# Designing a minibinder for an AbiEi family antitoxin domain

The target is the antitoxin domain of a type IV toxin-antitoxin protein of the AbiEi family, from Pseudomonadota. In type IV systems, the antitoxin protects the cell without binding the toxin directly. The binder is a minibinder of 85 residues. Everything said here about structure and binding comes from computer prediction; none of it has been measured in a laboratory.

Target sequence: MSTAVDRHLRELVKDGRVKKLAQGMYYVPRVSSHGPVPPEDAEVVGSFLRDTEFLVFSPSAYNAVGLGTTQLYNCTLVYNHKRHGVFKLGNRQFDFRVKPRFPKKLTPEFLFVDLLNNLEQLAEDRDAVLRRAQTKLPSFDPGRLKRALSKFGSVATRKRTNGWLNV

Starting binder: EDFEPLRLEIQLALGSFIYLYQESPLHILINIYEADPAERRRRRRRRSDEEEEEEEEEAGALVAEIIEEVIKDGLESARARYPNQ

Predicted starting complex, target first:
């Protein structure tokens, strides 16, 4: 809170020696031939949470597993254990969601399951998404996908996919 | 691609606020947060407005000095000069 501290920080920001990410969050930029380099999403998120356990990704990541979306999303997702809500940090918006479990890094199987978990939140035709998911199903390792469904699938997702992997 | 652990840090408790300076792979990150709102209320009750204002100005000057040191000589140098309290 300190008004004097805020004043000193505003002076440093005005001088360009410190950049502001959010209230109470700043960074010291590194100067390059192409101007200051902002911190990466993982650095910003880790600083905001004061935690190393989180998973940061854009919904566009679903395209990498062939499940593709036709829409641009302007929020980066952050699964974590501490904060919930949409926050603007620097020039980027982050959608923080508290989850009991998530992997340390993205996997195709997690993305498949997570897409289905988030089906209602996507600006996509649900039936089209489900058809693409079933078409791409053979490209996934069945054992790993079953485990991902069990670990990370919502009740609705597990119910919807019941019987998809009975072979 | 994965988030790497923080390498060095300085933590200062000035009044009821925590001022955390952390080195990341490419940057020095600064976090300011209220550690104990009840402690801030207790300090206000025990001090005059002049004493509170003076402490805030000293905290602001110290924070700026640490940031200047970090810019000039890096976090390791600042950590040696401004140890955690």
């Amino acid at each position: 809170m300190s008004t004097a501290v805020d004043r000193h920080l505003r002076e440093l920001v005005k001088d360009g020696r410190v950049k502001k990410l959010a209230q109470g969050m700043y960074y010291v930029p590194r100067v390059s031939s192409h101007g200051p380099v902002p911190p990466e999403d993982a650095e910003v998120v880790g600083s905001f949470l004061r935690d190393t356990e989180f998973l940061v990704f854009s919904p566009s990541a679903y395209n990498a597993v062939g499940l593709g979306t036709t829409q641009l999303y302007n929020c980066t997702l952050v699964y974590n254990h501490k904060r919930h809500g949409v926050f603007k940090l620097g020039n980027r918006q982050f959608d923080f969601r508290v989850k009991p479990r998530f992997p340390k890094k993205l996997t195709p199987e997690f993305l498949f399951v997570d897409l289905l978990n988030n089906l209602e939140q996507l600006a996509e035709d649900r039936d089209a998404v489900l058809r693409r998911a079933q078409t791409k199903l053979p490209s996934f390792d069945p054992g790993r996908l079953k485990r991902a469904l069990s670990k990370f699938g919502s009740v609705a997702t597990r119910k919807r996919t019941n019987g998809w992997l009975n072979v | 691609e994965d988030f790497e652990p923080l390498r060095l840090e300085i933590q200062l408790a000035l009044g009821s606020f925590i001022y955390l300076y952390q080195e990341s792979p490419l940057h020095i990150l600064i976090n300011i947060y209220e550690a104990d709102p009840a402690e801030r209320r207790r300090r206000r009750r025990r001090r005059s407005d002049e004493e509170e204002e003076e402490e805030e100005e000293e905290a602001g000057a110290l924070v700026a000095e640490i940031i200047e040191e970090v810019i000039k000589d890096g976090l390791e140098s600042a950590r040696a000069r401004y140890p955690n309290q």

The site lies at the target's N-terminal end. It combines helix residues (V5, R7, H8, E11 and L12, then E43 and S47), strand residues (L21, M25, Y26, Y27) and loop residues (S2, R17, V28, R30, P39, R50). It is a mixed surface, with oily patches between charged groups of both signs.

The starting binder meets it with two elements. Its strand 3 and the loop before it run along the target's G24 to V28, pairing backbone to backbone. Its helix 2 lies across the target's first helix, with E57 and E68 forming salt bridges to R7 and R17. Each round below tests a set of substitutions on the working design, the best found so far.

## Strand 3 and the facing helix

Q: What happens with L29S/E57D? The binder's L29, on strand 3, packs on target E43. E57, on helix 2, forms a salt bridge with target R7 and an H-bond to H8.

A: The pair comes out far behind in the prediction, and the working design stays as it is. The model finds no clear placement for either new side chain. Serine is small and polar, so it probably offers the site less to pack against than leucine, but the round can't separate the two changes.

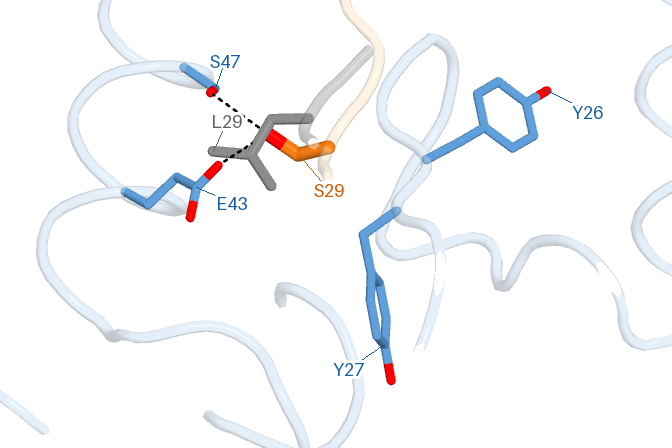
L29S beside target residues Y26, Y27, E43 and S47, with the old side chain in gray, the new one in orange and the target's residues in blue. Throughout, dashed lines are the polar contacts of just the one model drawn; a bond that most other predictions lack is treated as absent in the text.

Q: What about I30N/G60L? I30 sits mid-strand, pairing its backbone with target Y26 and packing on that residue. G60, on helix 2, lies close to target A4, V5 and H8 without firm contact.

A: This pair is predicted to destabilize the complex strongly, and it is dropped. No reliable contacts can be read for the variant. One likely factor is polarity, since asparagine replaces an oily side chain that rests on Y26.

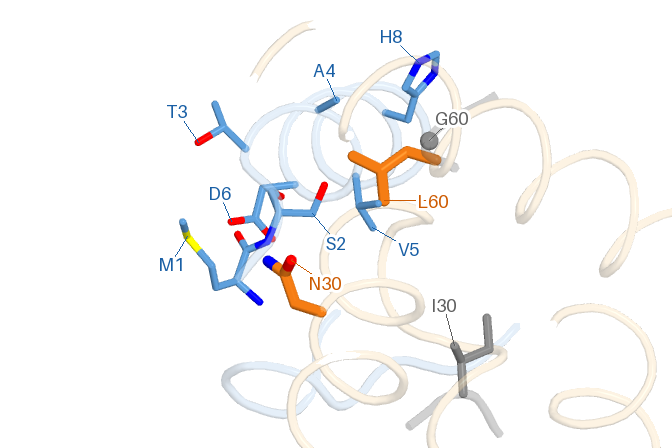
I30N and G60L, with the variant laid onto the earlier design's pose, near target residues A4, V5 and H8.

Q: Does I28V/E56K change the picture? I28, in the loop before strand 3, pairs its backbone with target V28 and packs on it. E56, near the start of helix 2, packs on target S2.

A: Binding is predicted to diminish sharply, so both original residues remain. The new side chains have no dependable position in the model. Lysine reverses the charge at position 56, which may suit this spot poorly, though valine could share the blame.

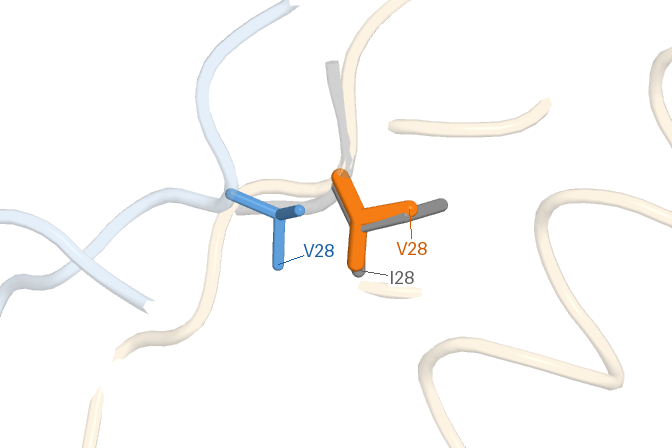
I28V beside target residue V28.

## Helix 2, from A59 to E68

Q: How does A59M/E68D fare? A59 faces the target's first helix, close to V5 but with little real contact. E68, further along, forms a salt bridge with target R17.

A: It comes out behind in the prediction, by a plain rather than a large margin, and the working design is kept. The contacts at both positions are unresolved. Aspartate keeps the negative charge but is shorter, so it may hold R17 less well.

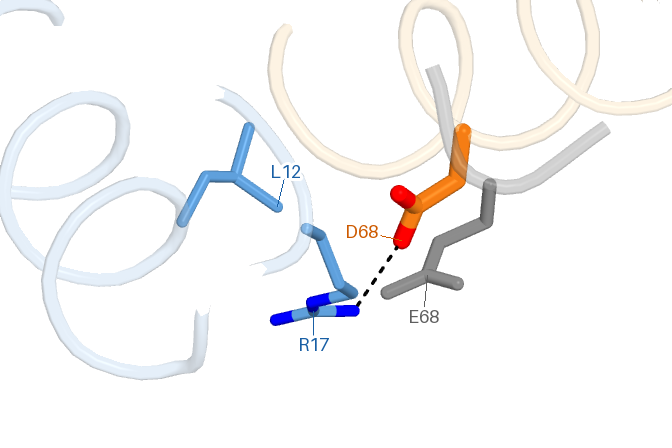
E68D beside target residues L12 and R17.

Q: And L26I/A64L? L26 sits in the loop before strand 3, near target R30 and E43 but hardly in contact. A64, on helix 2, packs on target H8.

A: The complex is predicted to be much less stable, and neither substitution is carried forward. The model doesn't commit to a position for either residue. Both changes are oily and modest, and nothing in the contacts explains so large a drop.

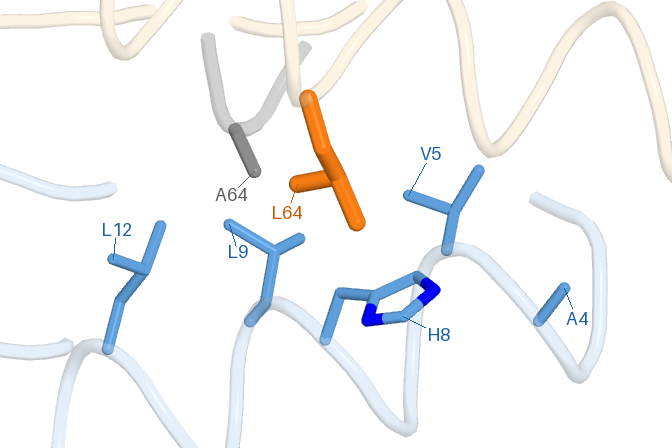
A64L beside target residues V5, H8 and L12.

Q: What does Y21M/A64R do? Y21, on strand 2, makes no steady contact with the target. A64 packs on target H8, with the acidic E11 nearby.

A: Binding is predicted to improve, and both substitutions join the working design. R64 now H-bonds to H8, packs on H8 and L12, and forms a salt bridge with E11, although it also sits near the like-charged R17. That new salt bridge is a plausible source of the gain. M21 still touches nothing steadily, but its share can't be ruled out. Elsewhere, E56 gains an H-bond to the backbone of T3, while E57 loses its H-bond to H8.

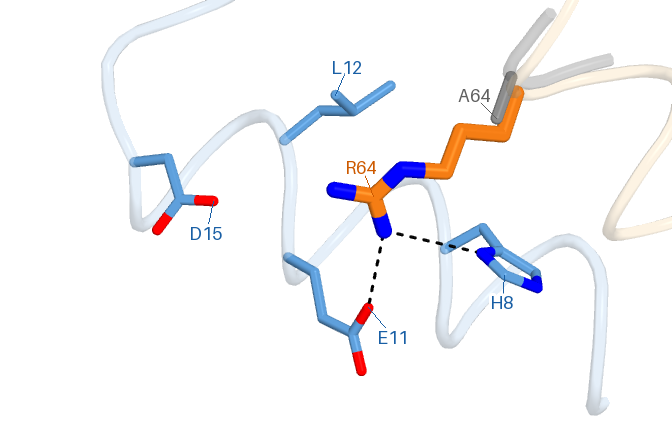
A64R beside target residues H8, E11 and L12.

## Around E43 and the first residues

Q: Can L29M/E56R serve as well? L29 now packs on target E43 and S47. E56 packs on S2 and H-bonds to the backbone of T3.

A: The pair comes out behind in the prediction, and the working design is unchanged. M29 packs on P39 but gives up E43 and S47, while R56 still packs on S2 without the H-bond to T3. Those lost contacts probably outweigh the gain at P39.

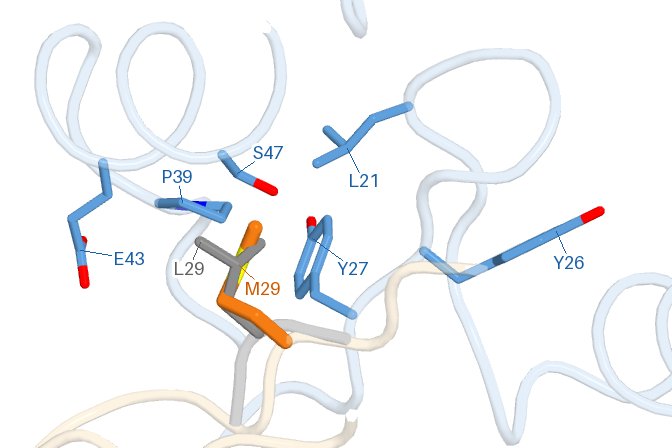
L29M beside target residues P39, E43 and S47.

Q: What of Y33L/A59S? Y33, at the end of strand 3, packs on target R50. A59 is the small helix residue close to V5.

A: This one is predicted to destabilize the complex by a wide margin, so Y33 and A59 stay. The variant's contacts can't be trusted. Leucine lacks the aromatic ring that tyrosine lays against R50, which may matter here, but the serine was tested at the same time.

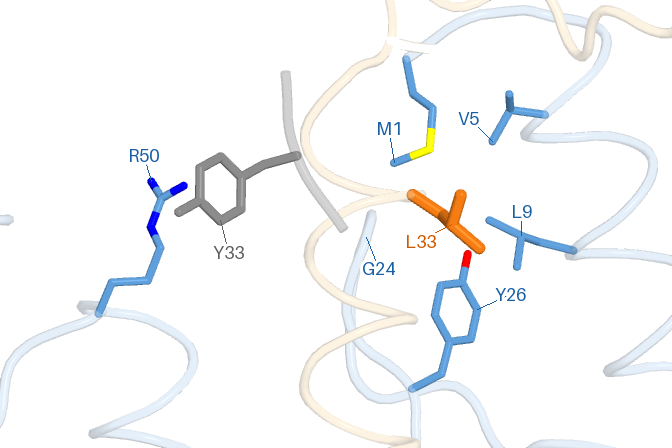
Y33L, with the variant laid onto the earlier design's pose, beside target residue R50.

Q: How about P25Y/L29A? P25, in the loop, lies near target R30 with little contact. L29 packs on E43 and S47.

A: The prediction puts it far behind, and both substitutions are discarded. Neither residue settles in the model. Alanine is much smaller than leucine and probably leaves part of this surface uncovered.

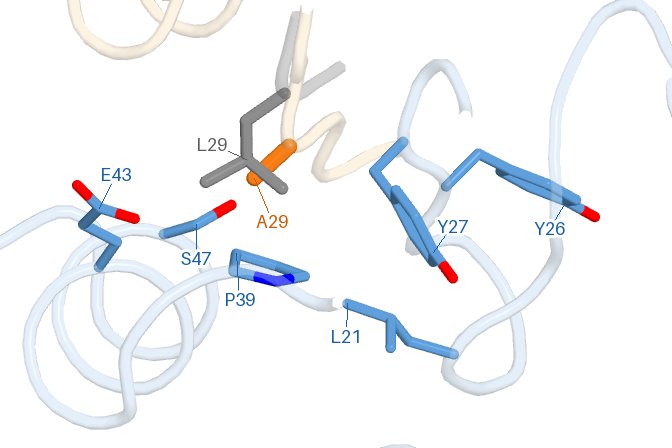
L29A beside target residues Y27, P39, E43 and S47.

Q: Now a larger set, L26D/L29F/E56D/I66V. L26 pairs its backbone with target R30 and packs on V37. L29 packs on E43 and S47, E56 packs on S2 and H-bonds to the backbone of T3, and I66 has no steady contact.

A: The set is predicted to boost binding, and all four substitutions are carried forward. F29 now packs on L21, Y27, P39, E43, V44 and S47. D56 H-bonds to S2 and to the backbone of T3 and A4. The backbone of D26 H-bonds to R30, though its side chain sits near the like-charged E43. V66 remains out of contact. The larger aromatic side chain at 29 likely helps by covering more of the surface, but the four changes aren't tested apart.

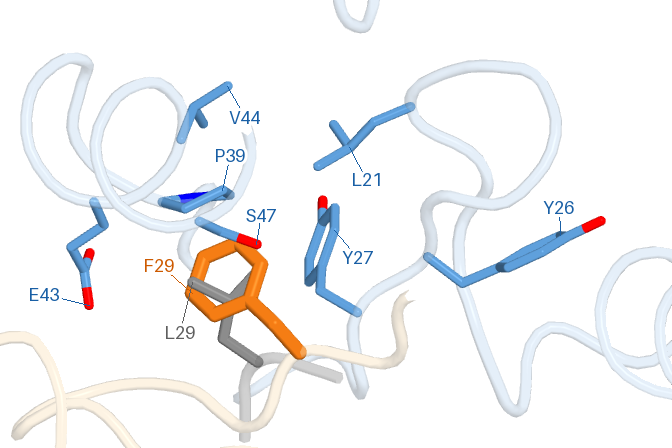
L29F beside target residues L21, Y27, P39, E43, V44 and S47.

## Strand 3 against S47, strand 2 against V5

Q: Does P5N/F29H/N31F/R64K hold up? P5 packs on target T52, F29 covers the patch from L21 to S47, and N31 H-bonds to S47. R64 bridges to E11 and contacts H8 and L12.

A: It falls far behind in the prediction, and the working design stands. No new contact can be read with confidence. Histidine is aromatic but more polar than phenylalanine, so it may fit the oily part of the patch less well. With four changes at once, that is only one candidate.

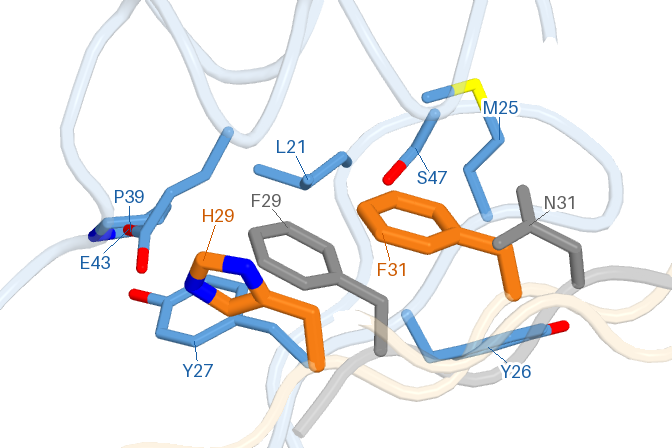
F29H and N31F beside target residues M25, Y27, P39, E43 and S47.

Q: What about I32A/E57I? I32, on strand 3, packs on target M1, L9, G24 and Y26 and pairs its backbone with G24. E57 holds its salt bridge with R7.

A: The complex is predicted to be strongly destabilized, and both original residues are kept. The model leaves the new contacts undefined. Isoleucine carries no charge, so the salt bridge with R7 must go, and that may be part of the cost alongside the smaller alanine.

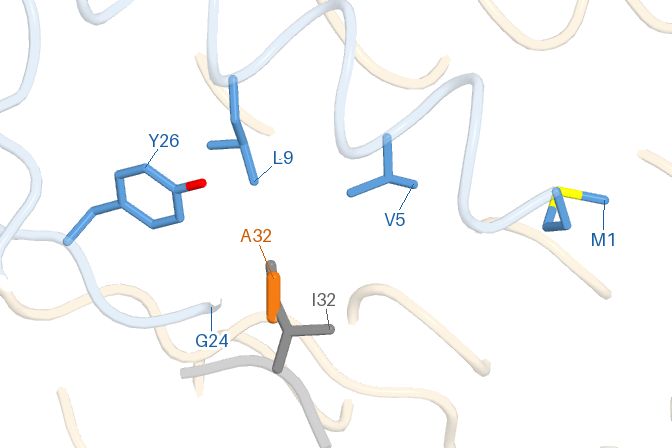
I32A beside target residues M1, L9, G24 and Y26.

Q: And Y19E/N31S? Y19, on strand 2, packs on target V5. N31 H-bonds to S47.

A: Binding is predicted to diminish greatly, and the pair is set aside. Where the new side chains go is unclear. Glutamate would put a charge where tyrosine rests on oily V5, a likely mismatch, while the effect of serine can't be told from this round.

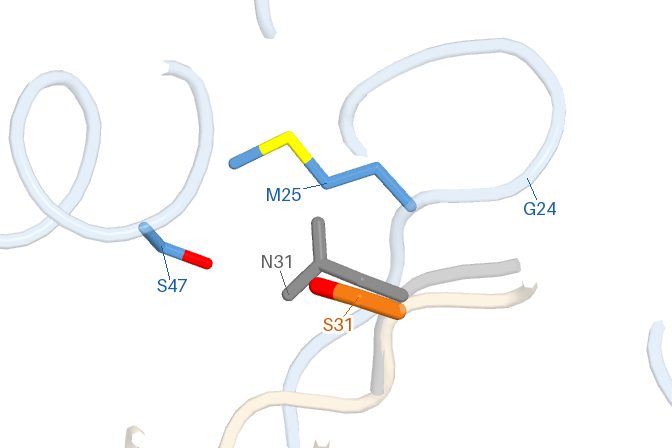
N31S beside target residues M25 and S47.

Q: How does S24N/F29N compare? S24, in the loop, H-bonds to target E43. F29 packs across L21, Y27, P39, E43, V44 and S47.

A: It ends up far behind in the prediction, leaving S24 and F29 in place. The variant yields no trustworthy contacts. Asparagine at 29 is smaller and polar, and probably can't replace what phenylalanine covers.

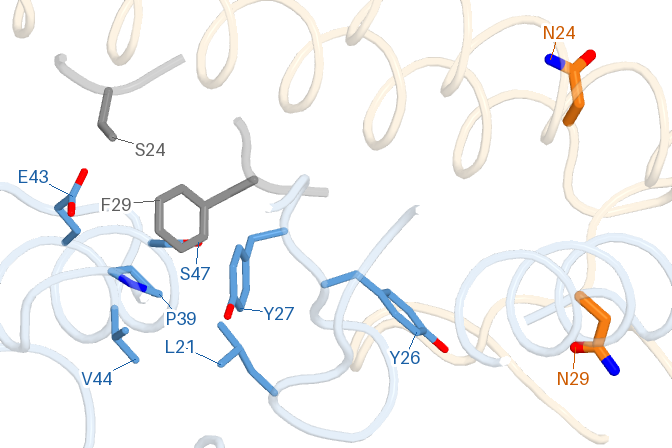
S24N and F29N, with the variant laid onto the earlier design's pose, beside target residues Y27, P39, E43 and S47.

## Both faces, from strand 2 to helix 2

Q: What does L20A/N31L/A61V/R64L do? L20 and A61 only graze the target, at R50 and H8. N31 H-bonds to S47, and R64 bridges to E11 while contacting H8 and L12.

A: The prediction sees practically no change, so the working design is retained. L31 packs on M25 and R50, and L64 packs on V5 and H8, but the H-bond to S47 and the salt bridge with E11 are gone. D56 also loses its contacts with S2. Oily gains may roughly offset polar losses.

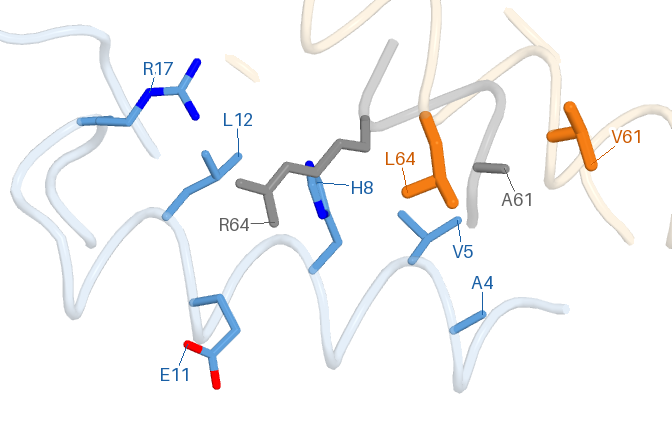
A61V and R64L beside target residues V5, H8, E11 and L12.

Q: What follows from S16L/E23S? S16, on strand 2, and E23, in the loop after it, both lack steady contact with the target.

A: The pair comes out ahead in the prediction and enters the working design. L16 and S23 themselves only come near V5 and E43. Around them, M21 now packs on E43 and S47, and Y19 packs on R50 instead of V5. Removing a negative charge near E43 may ease some repulsion, but the leucine could matter as much.

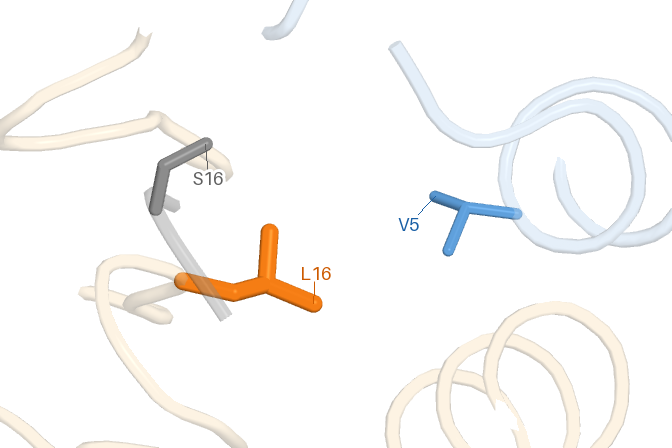
S16L beside target residue V5, with the old binder laid onto the new pose.

Q: Does I28V/N31Y add anything? I28 pairs its backbone with target V28. N31 H-bonds to both the side chain and the backbone of S47.

A: It is predicted to weaken the complex, and neither change is kept. V28 of the binder keeps its backbone pairing and packs on the target's own V28. Y31 packs on M25, S47 and F48 and H-bonds to the backbone of S47 and F48. M21 loses its packing on E43, but the contacts as a whole don't account for the result.

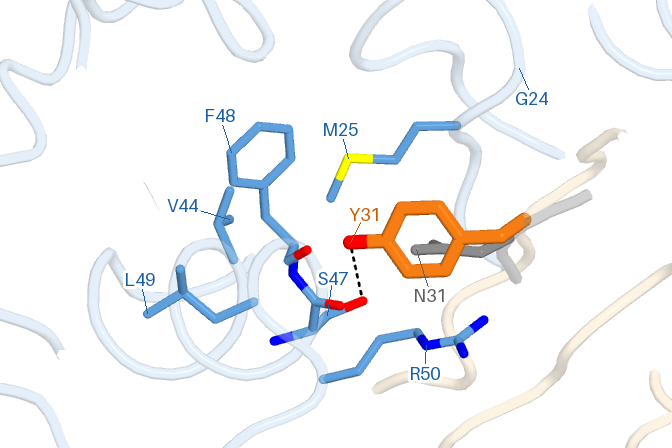
N31Y beside target residues M25, S47 and F48.

Q: Finally, what about E57W/A59D? E57 forms the salt bridge with target R7, and A59 sits close to V5.

A: The prediction places it far behind, so the working design remains unchanged. No sound pose emerges for either side chain. Tryptophan is bulky and uncharged, so it can't keep the salt bridge with R7, though aspartate at 59 may contribute too.

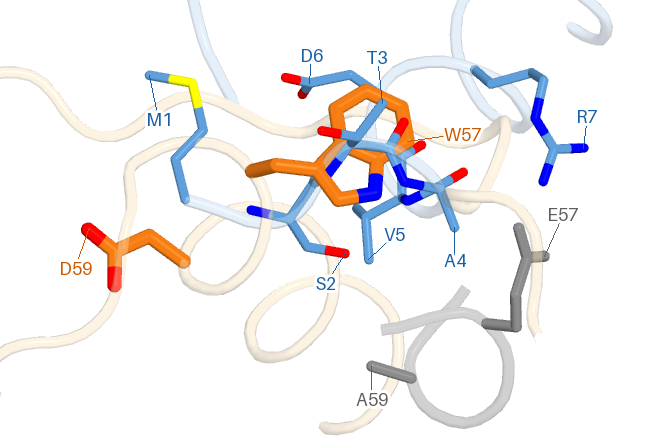
E57W and A59D, with the variant laid onto the earlier design's pose, beside target residues A4, V5 and R7.

## The final design

The best design overall is the one that takes up S16L/E23S on top of Y21M/A64R and L26D/L29F/E56D/I66V. It is predicted to bind far better than the starting binder.

Final binder: EDFEPLRLEIQLALGLFIYLMQSSPDHIFINIYEADPAERRRRRRRRSDEEEEEEDEEAGALVREVIEEVIKDGLESARARYPNQ

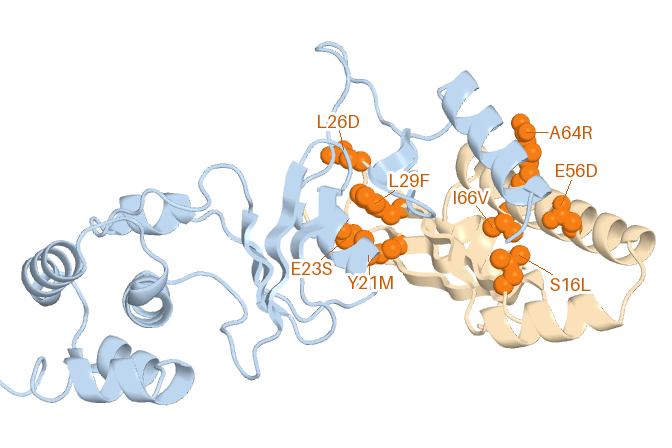
The whole final complex, with the target in pale blue, the binder in pale orange and the side chains that differ from the start as orange spheres.

## What this target wants from a binder

Strand 3 carries one half of the predicted interface. Position 29 gives the most consistent lesson: the predictions favor a large, oily, aromatic side chain over target L21, Y27, P39, E43, V44 and S47. Phenylalanine arrives in a winning set, while serine, alanine, asparagine, histidine and methionine all appear in losing ones. The neighbors I28, I30, I32 and Y33 are best left alone, since every set that alters them falls behind. N31 is less clear-cut, because leucine there is tolerated in one mixture, while sets with serine, phenylalanine or tyrosine lose.

Helix 2 carries the other half, largely through charge. The predictions favor glutamate at 57 to meet R7, with aspartate, isoleucine and tryptophan all in losing pairs, and glutamate at 68 to meet R17. Position 56 seems to want an acid: aspartate appears in a winning set, and lysine and arginine in losing ones. Arginine at 64 can reach E11 and H8, but its value is less certain, since a set that replaces it with leucine scores about the same. Small residues at 59 and 60 look safest.

In the loop, aspartate at 26 ends up in a salt bridge with R30, and S24 H-bonds to E43. What to avoid, on these predictions, is a small or polar side chain at 29, a positive charge at 56, and the loss of the acid at 57. Most substitutions were tested in company, so these are leanings to check one at a time, and then at the bench.